# A nanobody against a mycobacterial DUF1942 protein

The target is a DUF1942 domain-containing protein from Mycobacteriaceae. Its binding site combines a largely hydrophobic stretch near the N-terminus with a surface of strands, loops and a short helical turn farther along the chain.

Target sequence: MQKSRWMAMAVAPLAVATIGLSAAGEASATTVTGFGTMQTLDGPAGDIGYTVKDLRPSSDRVPVPVNGRLYEATTTAQAVRGSVQPVIPQFNARAANGNTYPVLFQAATPQGLDPQALNQGDSHTGKLYFDVTGADPNSVVVNNGAEDLLIWVR

Starting nanobody: QVQLVESGGGSVQAGGSLRLSCAASGSTFSIYLYGWFRQAPGKEREGVAALFSYGRITYYANSVKGRFTVSLDNAKNTVYLQMNSLKPEDTALYYCAAVAMFFSPGRYGVFDDYWGQGTQVTVSA

In silico complex, binder last:
């Protein structure tokens, strides 16, 4: 069984995928707040706090194709307990009508959220980018592939 | 789904070099992470190196730092492991792995892990 060897190698991208499947199997309530408030996800490696704000159209240049209108949101990731890694691919922008726009996680920019692992007490702040091909988004959602975990809405 | 195919393994004397390649192919996907793992006989599989899909390195094992270099050609969806100053203790089956995201219109992306079959590296004294 080699399912968890990514955890020993890199800070948690395979472990996050595995944890996401396990979290989907646990009864966990979605947490909803307004922009600017920190929300926390608990995990075996530690607890990560996210604060999302300033969801808006972006004038930044990104090194990936954008088919619709580029949006950005400013995200702070903080290691509340333990050493944790932000899981960028879990982030989505969402419109009131349900349209969902996955984060452009390959859009590396100098202003982008640093995906590197955080030691306890550390934080980093940066932008997430979204390709909005439909209705304007009013929320940012962390989703594990099965369920919404965290929502920031206006 | 994503398929990963390793190549470039072989036998080499200590002090020599090898370059491993891992080509990713399949239906619509977007790679988030690439990684190299290895497993020597009788040992647990261990991580060797990893980088994000735009070439930003996130990990090297201490035992390979300064000797191995991971790199990426995004146009070819191919990741490389350049192995220099090889030692007999580098002898192992080397695996490529990837975390990939799949998108459907109007749905959240789903990411999953993918593994190659491995390529053998043998370093003789």
């Amino acid at each position: 069984m080699q399912k968890s060897r990514w955890m020993a190698m890199a800070v948690a991208p395979l472990a996050v995928a595995t944890i996401g499947l396990s979290a989907a199997g646990e009864a966990s309530a979605t947490t909803v707040t307004g922009f600017g408030t920190m929300q926390t996800l608990d995990g075996p490696a530690g607890d990560i706090g996210y604060t999302v704000k300033d969801l808006r159209p972006s004038s930044d240049r990104v090194p990936v194709p954008v088919n619709g209108r580029l949006y950005e949101a400013t995200t702070t990731a903080q290691a509340v307990r333990g050493s944790v890694q932000p899981v960028i691919p879990q982030f989505n922008a969402r419109a009131a009508n349900g349209n969902t726009y996955p984060v452009l996680f390959q859009a590396a920019t100098p202003q982008g959220l640093d995906p590197q692992a955080l030691n306890q007490g550390d934080s980093h702040t940066g932008k997430l980018y979204f390709d909005v091909t439909g209705a304007d988004p009013n929320s940012v959602v962390v989703n594990n592939g099965a369920e919404d975990l965290l929502i920031w809405v206006r | 789904q994503v398929q990963l195919v390793e190549s470039g393994g072989g036998s080499v004397q200590a002090g020599g070099s090898l370059r491993l390649s891992c080509a990713a192919s399949g239906s619509t996907f977007s790679i988030y992470l690439y990684g190299w793992f290895r497993q020597a006989p009788g040992k647990e599989r261990e991580g060797v190196a990893a980088l994000f899909s735009y070439g930003r390195i996130t990990y090297y094992a201490n035992s390979v730092k300064g000797r191995f270099t991971v790199s990426l050609d995004n146009a070819k969806n191919t990741v490389y492991l350049q192995m220099n100053s090889l030692k007999p203790e580098d002898t192992a089956l080397y695996y490529c792995a990837a975390v990939a995201m799949f998108f459907s219109p109007g749905r959240y992306g789903v990411f999953d892990d993918y593994w190659g079959q491995g390529t053998q590296v043998t370093v003789s004294a």

Numbering is sequential along each chain, not by an antibody scheme. All structures and binding effects here are computed estimates, and none has been checked by experiment.

In the starting model, the binder's L33, F37, A97, V99 and W115 gather around the target's helical W6. CDR1 and CDR3 share the target's P89 and F105, CDR2 meets the loop containing D114, P115 and Q116, and CDR3 also reaches across the strands. Each round modifies the baseline, meaning the best design so far.

## CDR2 and the target's loops

Round 1 combines Y54R in CDR2 with V99E in CDR3, and computed binding goes down sharply. In the baseline, Y54 rests on the target's A108 and V99 on its W6, whereas the variant cannot be placed reliably. Both replacements bring charge to nonpolar contacts, a plausible cost, though this round cannot separate their effects. Neither is kept.

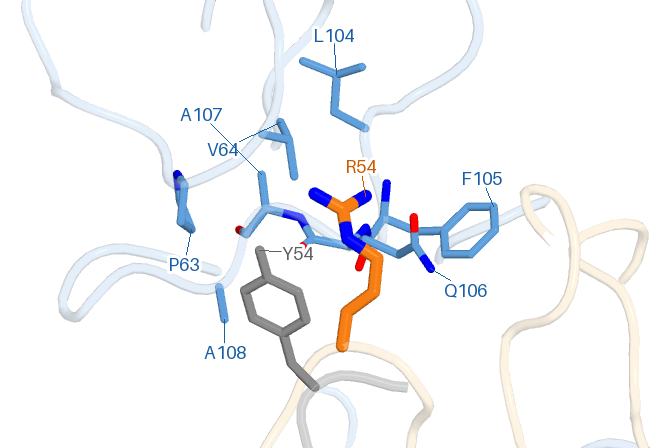
Y54R laid onto the earlier pose near target F105, Q106 and A108, with the old side chain gray, the new one orange and target residues blue. Dashes in these pictures mark polar contacts in a single prediction; some don't hold up in repeat predictions, and the text doesn't count them.

Round 2 makes F52Y and T58E in CDR2, and the pair is predicted to be helpful. Y52 retains the ring contact with target P115, while adding hydrogen bonds to Q85, Q116 and the P115 backbone. E58 gives up threonine's hydrogen bond to Q116 and only grazes the target.

Elsewhere, binder I57 loses its backbone hydrogen bond to Q116, while binder A50 and W115 gain contacts with target W6 and M9, respectively. The new hydroxyl, well suited to neighboring glutamines, may explain the gain, but it is not tested alone. Both replacements enter the baseline.

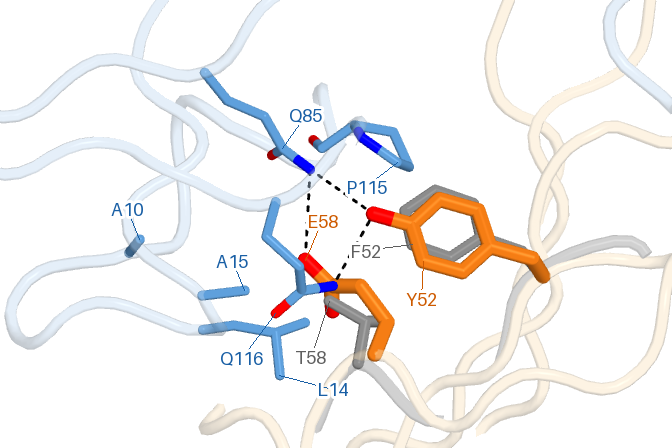
F52Y and T58E beside target L14, Q85, P115 and Q116.

## CDR3, from the N-terminal stretch to the strands

Round 3 introduces D112Y, which is computed to be strongly unfavorable. The binder's aspartate forms a salt bridge with target R5; with tyrosine, no dependable binding geometry emerges. A bulky neutral ring cannot reproduce that charge pairing, which may be the reason. D112 stays.

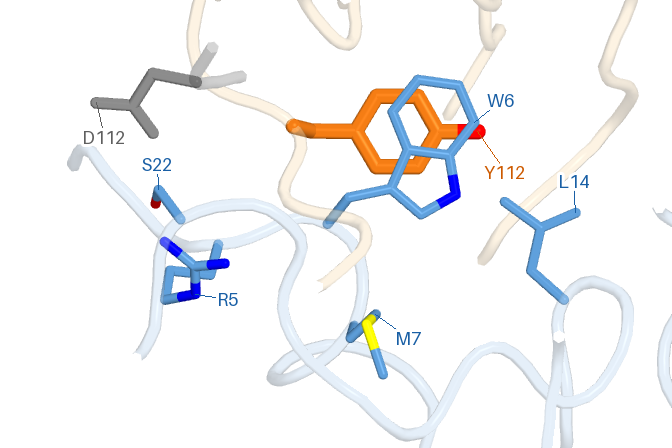
D112Y laid onto the earlier pose near target R5, W6 and M7.

Round 4 pairs A98D with Y108S, and the variant is far inferior by the score. Binder A98 only brushes target W6, but Y108 lies across N92, R94, T100, V141 and N143, hydrogen bonding to R94 and D148. The variant's placement is uncertain. Serine is probably too small to cover this surface, and aspartate may be poorly tolerated beside tryptophan. Both are dropped.

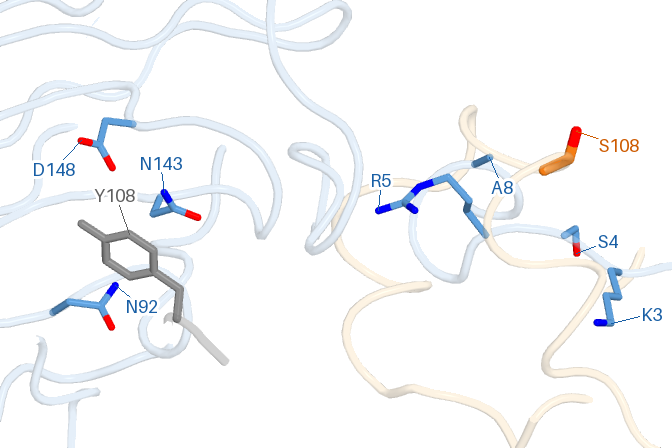
Y108S superimposed on the earlier pose, with target N92, N143 and D148.

## Around the target's P89 and W6

Round 5 tries Y32F in CDR1, a replacement predicted to be very harmful. Y32 sits against target I88, P89 and F105, and without its hydroxyl the model finds no convincing complex. These contacts do not explain the loss, since phenylalanine keeps the ring. The baseline retains tyrosine.

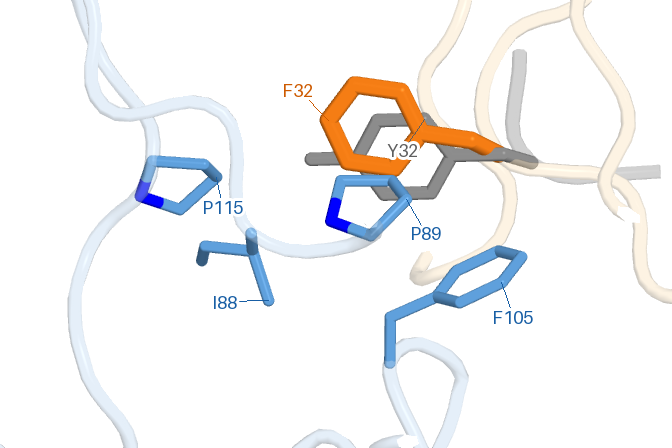
Y32F next to target I88, P89 and F105.

Round 6 makes Y108F and F111Y in CDR3, and computed binding falls steeply. F108 still touches target T100 and N143 but loses the hydrogen bonds to R94 and D148, along with its other packing. Binder position 111 leaves target V87 and P89, now hydrogen bonding to Q90 and lying against Q90 and N144. Binder R56 also gains contact with target Q116. Either the lost hydroxyl at 108 or the shift away from nonpolar partners at 111 could outweigh these additions. The pair is discarded.

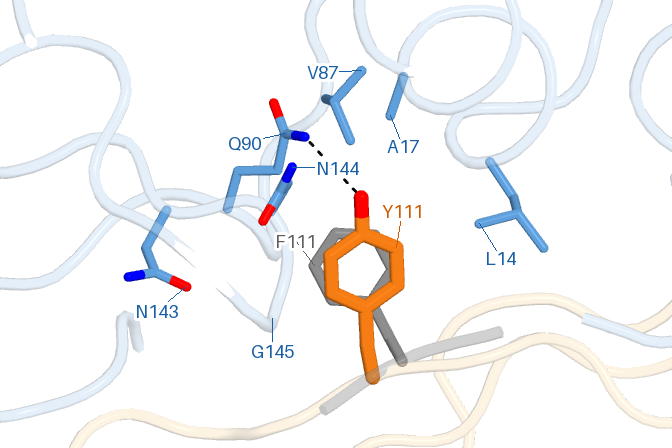
F111Y among target V87, Q90 and N144.

Round 7 tests G35M in CDR1, and the result is much inferior by the score. Glycine makes only glancing contact with target W6, and the methionine variant has no trustworthy placement. A long side chain may crowd the space around the tryptophan or disturb the nanobody itself. G35 remains.

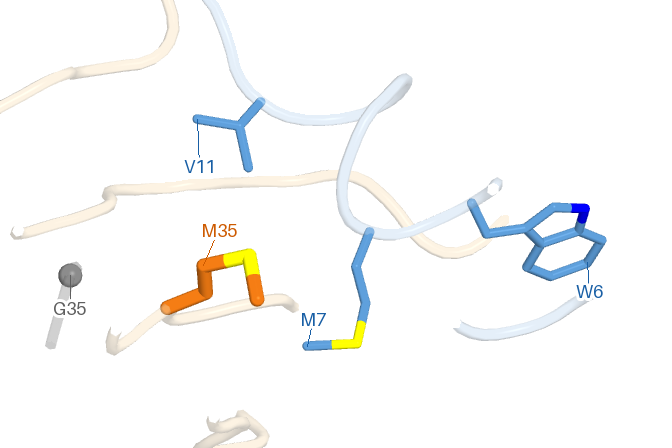
G35M near target W6, M7 and V11.

Round 8 introduces F111L in CDR3, and computed binding goes up sharply. Phenylalanine contacts target V87, P89 and Q90, whereas leucine rests on P89 alone. Binder Y108 also loses its hydrogen bond to target D148, and binder D113 its packing against W6. The thinner contacts do not account for the gain; perhaps a smaller aliphatic side chain seats the loop more comfortably against the proline. L111 joins the baseline.

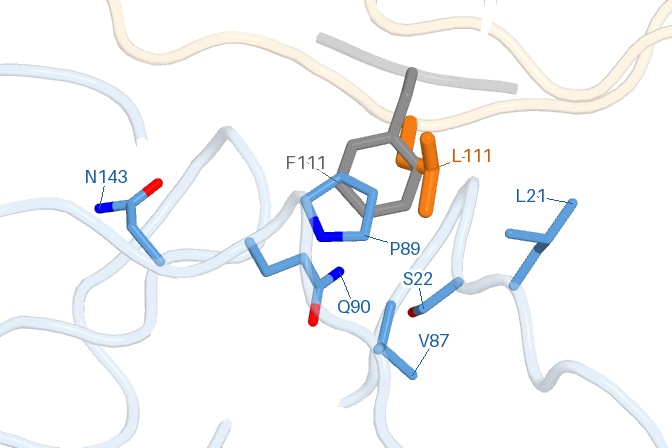
F111L beside target V87, P89 and Q90.

## The target loop from Q106 to Q116

Round 9 applies Y54R alone, and it is computed to be highly unfavorable. Y54 now lies against target Q106 and A108, while the arginine variant lacks a reliable pose. The replacement therefore needs no help from V99E to do damage, at least on this baseline. A flat ring seems to suit this loop better than a flexible cation, and Y54 is retained.

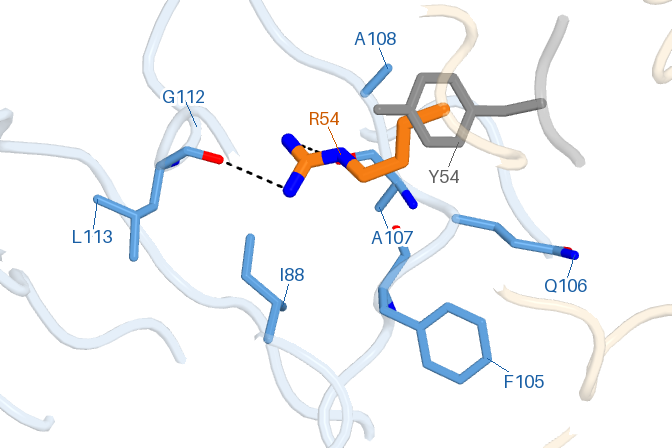
Y54R near target F105, Q106 and A108.

Round 10 combines R56Y in CDR2 with V99Y in CDR3, and the pair is predicted to be severely harmful. Binder R56 forms a salt bridge with target D114, and V99 contacts W6. After the change, the model cannot settle on an arrangement. Lost charge pairing and crowding at the tryptophan are both reasonable explanations. Neither replacement carries forward.

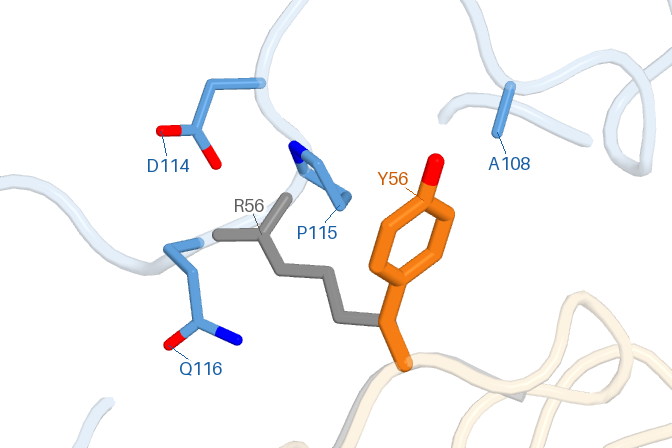
R56Y laid onto the earlier pose beside target D114, P115 and Q116.

## CDR1 and CDR3 at the hydrophobic patches

Round 11 makes L33I in CDR1 and R107D in CDR3, and computed binding drops a long way. L33 by now only skims target W6, and R107 has no persistent partner on the target, yet the variant cannot be positioned with confidence. Direct contacts explain little; branching at 33 or charge reversal at 107 might alter loop shape. The baseline stands.

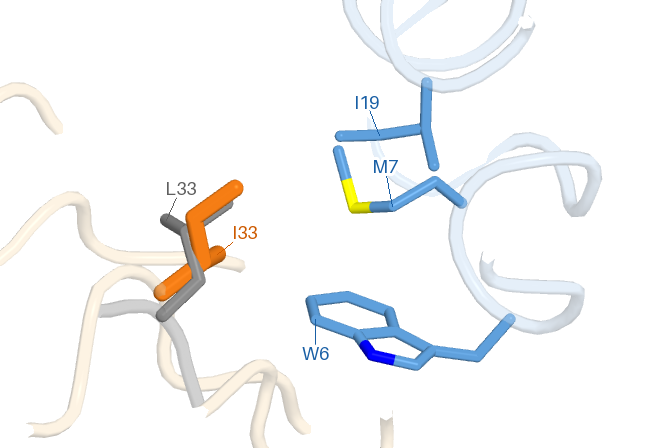
L33I with target W6, M7 and I19.

Round 12 tries L33F and R107F, which together are far inferior by the score. The light touch of L33 on target W6 gives way to an uncertain complex, and R107 again has no steady contact to lose. An indirect structural effect is possible, but these positions change only together, so neither can be singled out. Both original residues stay.

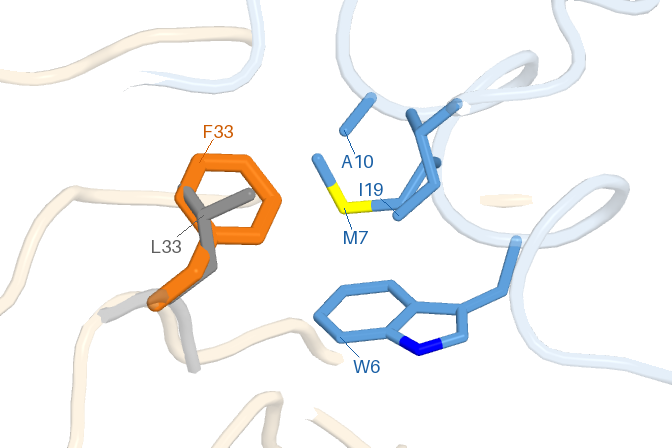
L33F near target W6, M7, A10 and I19.

Round 13 tests Y32L, and it is predicted to be very harmful. Tyrosine lies against target P89 and F105, while leucine yields no credible pose. Taken with Y32F, this suggests that hydrophobicity alone is insufficient and that the complete tyrosine side chain matters. Leucine is rejected.

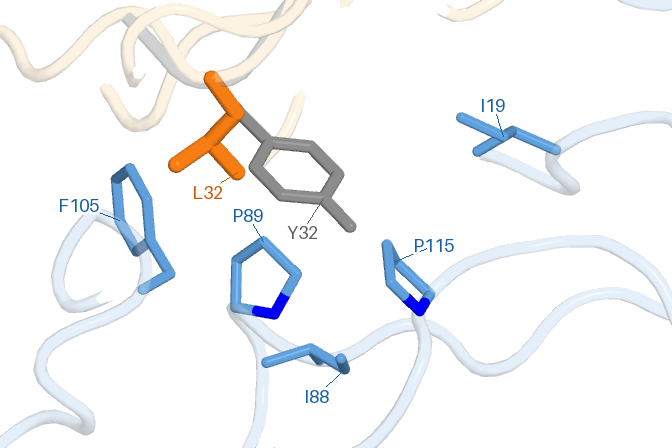
Y32L superimposed on the earlier pose near target I88, P89 and F105.

Round 14 introduces D113F in CDR3, computed to be strongly unfavorable. The aspartate lightly touches target S4, R5, W6 and L21; the phenylalanine variant has no well-defined placement. Such faint contacts leave the cause unclear, although a small acid may suit the neighborhood of R5 better than a large ring. D113 is kept.

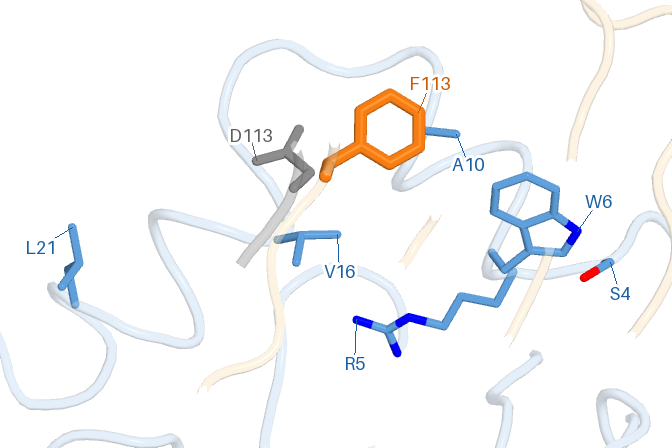
D113F among target S4, R5, W6 and L21.

Round 15 pairs Y34T in CDR1 with Y108L in CDR3, and computed binding goes down markedly. Y34 barely reaches target W6, whereas Y108 covers N92, T100 and N143 and hydrogen bonds to R94. No reliable complex results. Leucine cannot supply that bond, although losing the ring at 34 could also unsettle the nanobody. Both are set aside.

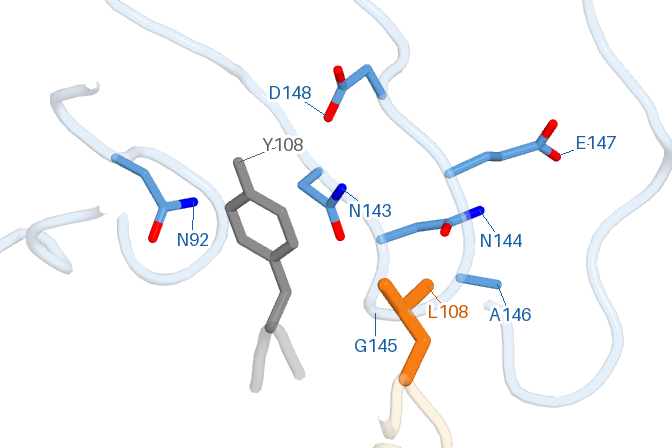
Y108L laid onto the earlier pose near target N92, N143 and D148.

Round 16 combines Y32W in CDR1 with S53L in CDR2, and the variant is greatly inferior by the score. In the baseline, Y32 meets target P89 and F105, and S53 hydrogen bonds to Q106. The variant's geometry is unresolved. Tryptophan may fail to reproduce tyrosine's fit, and leucine lacks serine's hydroxyl. The baseline is unchanged.

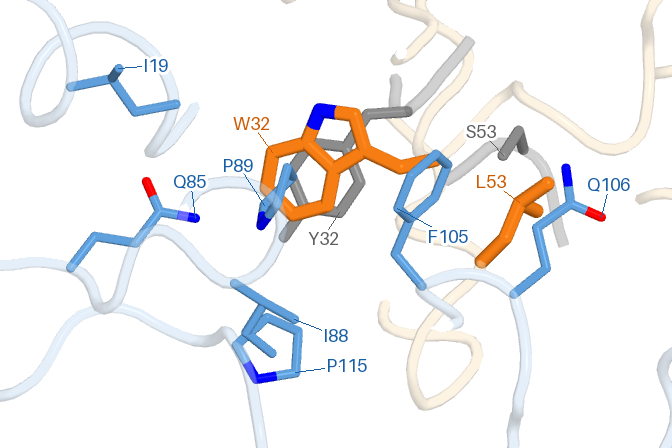
Y32W and S53L beside target P89, F105 and Q106.

## The whole interface

The best design comes from round 8 and carries F52Y, T58E and F111L. Its predicted binding is far better than that of the starting nanobody, and its interface is modeled with confidence.

Final nanobody: QVQLVESGGGSVQAGGSLRLSCAASGSTFSIYLYGWFRQAPGKEREGVAALYSYGRIEYYANSVKGRFTVSLDNAKNTVYLQMNSLKPEDTALYYCAAVAMFFSPGRYGVLDDYWGQGTQVTVSA

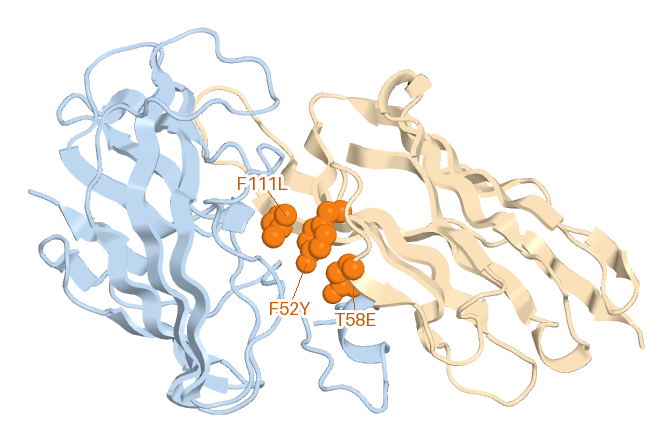
The final complex, with the target pale blue, the binder pale orange and the side chains changed by F52Y, T58E and F111L as orange spheres.

The predictions favor a nonpolar surround for target W6 and M9, supplied by binder F37, A97, V99 and W115, with glycine left at 35. Against target P89 and F105, they favor tyrosine specifically at binder position 32, alongside M101, and leucine over phenylalanine at 111.

The more polar surfaces are best matched in these models by rings and hydrogen bonding groups. Binder Y52, introduced together with E58, meets target P115 and Q116; binder S53 and Y54 meet Q106; and binder Y108 spans the strands to reach R94. Complementary charges are also retained, with binder R56 facing target D114 and aspartates at binder positions 112 and 113. The evidence for Y52, S53, R56, V99 and Y108 comes from paired replacements and is less certain.

The predictions argue against arginine at binder position 54, aromatic rings in place of those two aspartates, and added bulk at 35. More tentatively, they discourage new charge beside target W6. They also favor caution at lightly contacting positions, where a single replacement can cost the model its whole binding pose.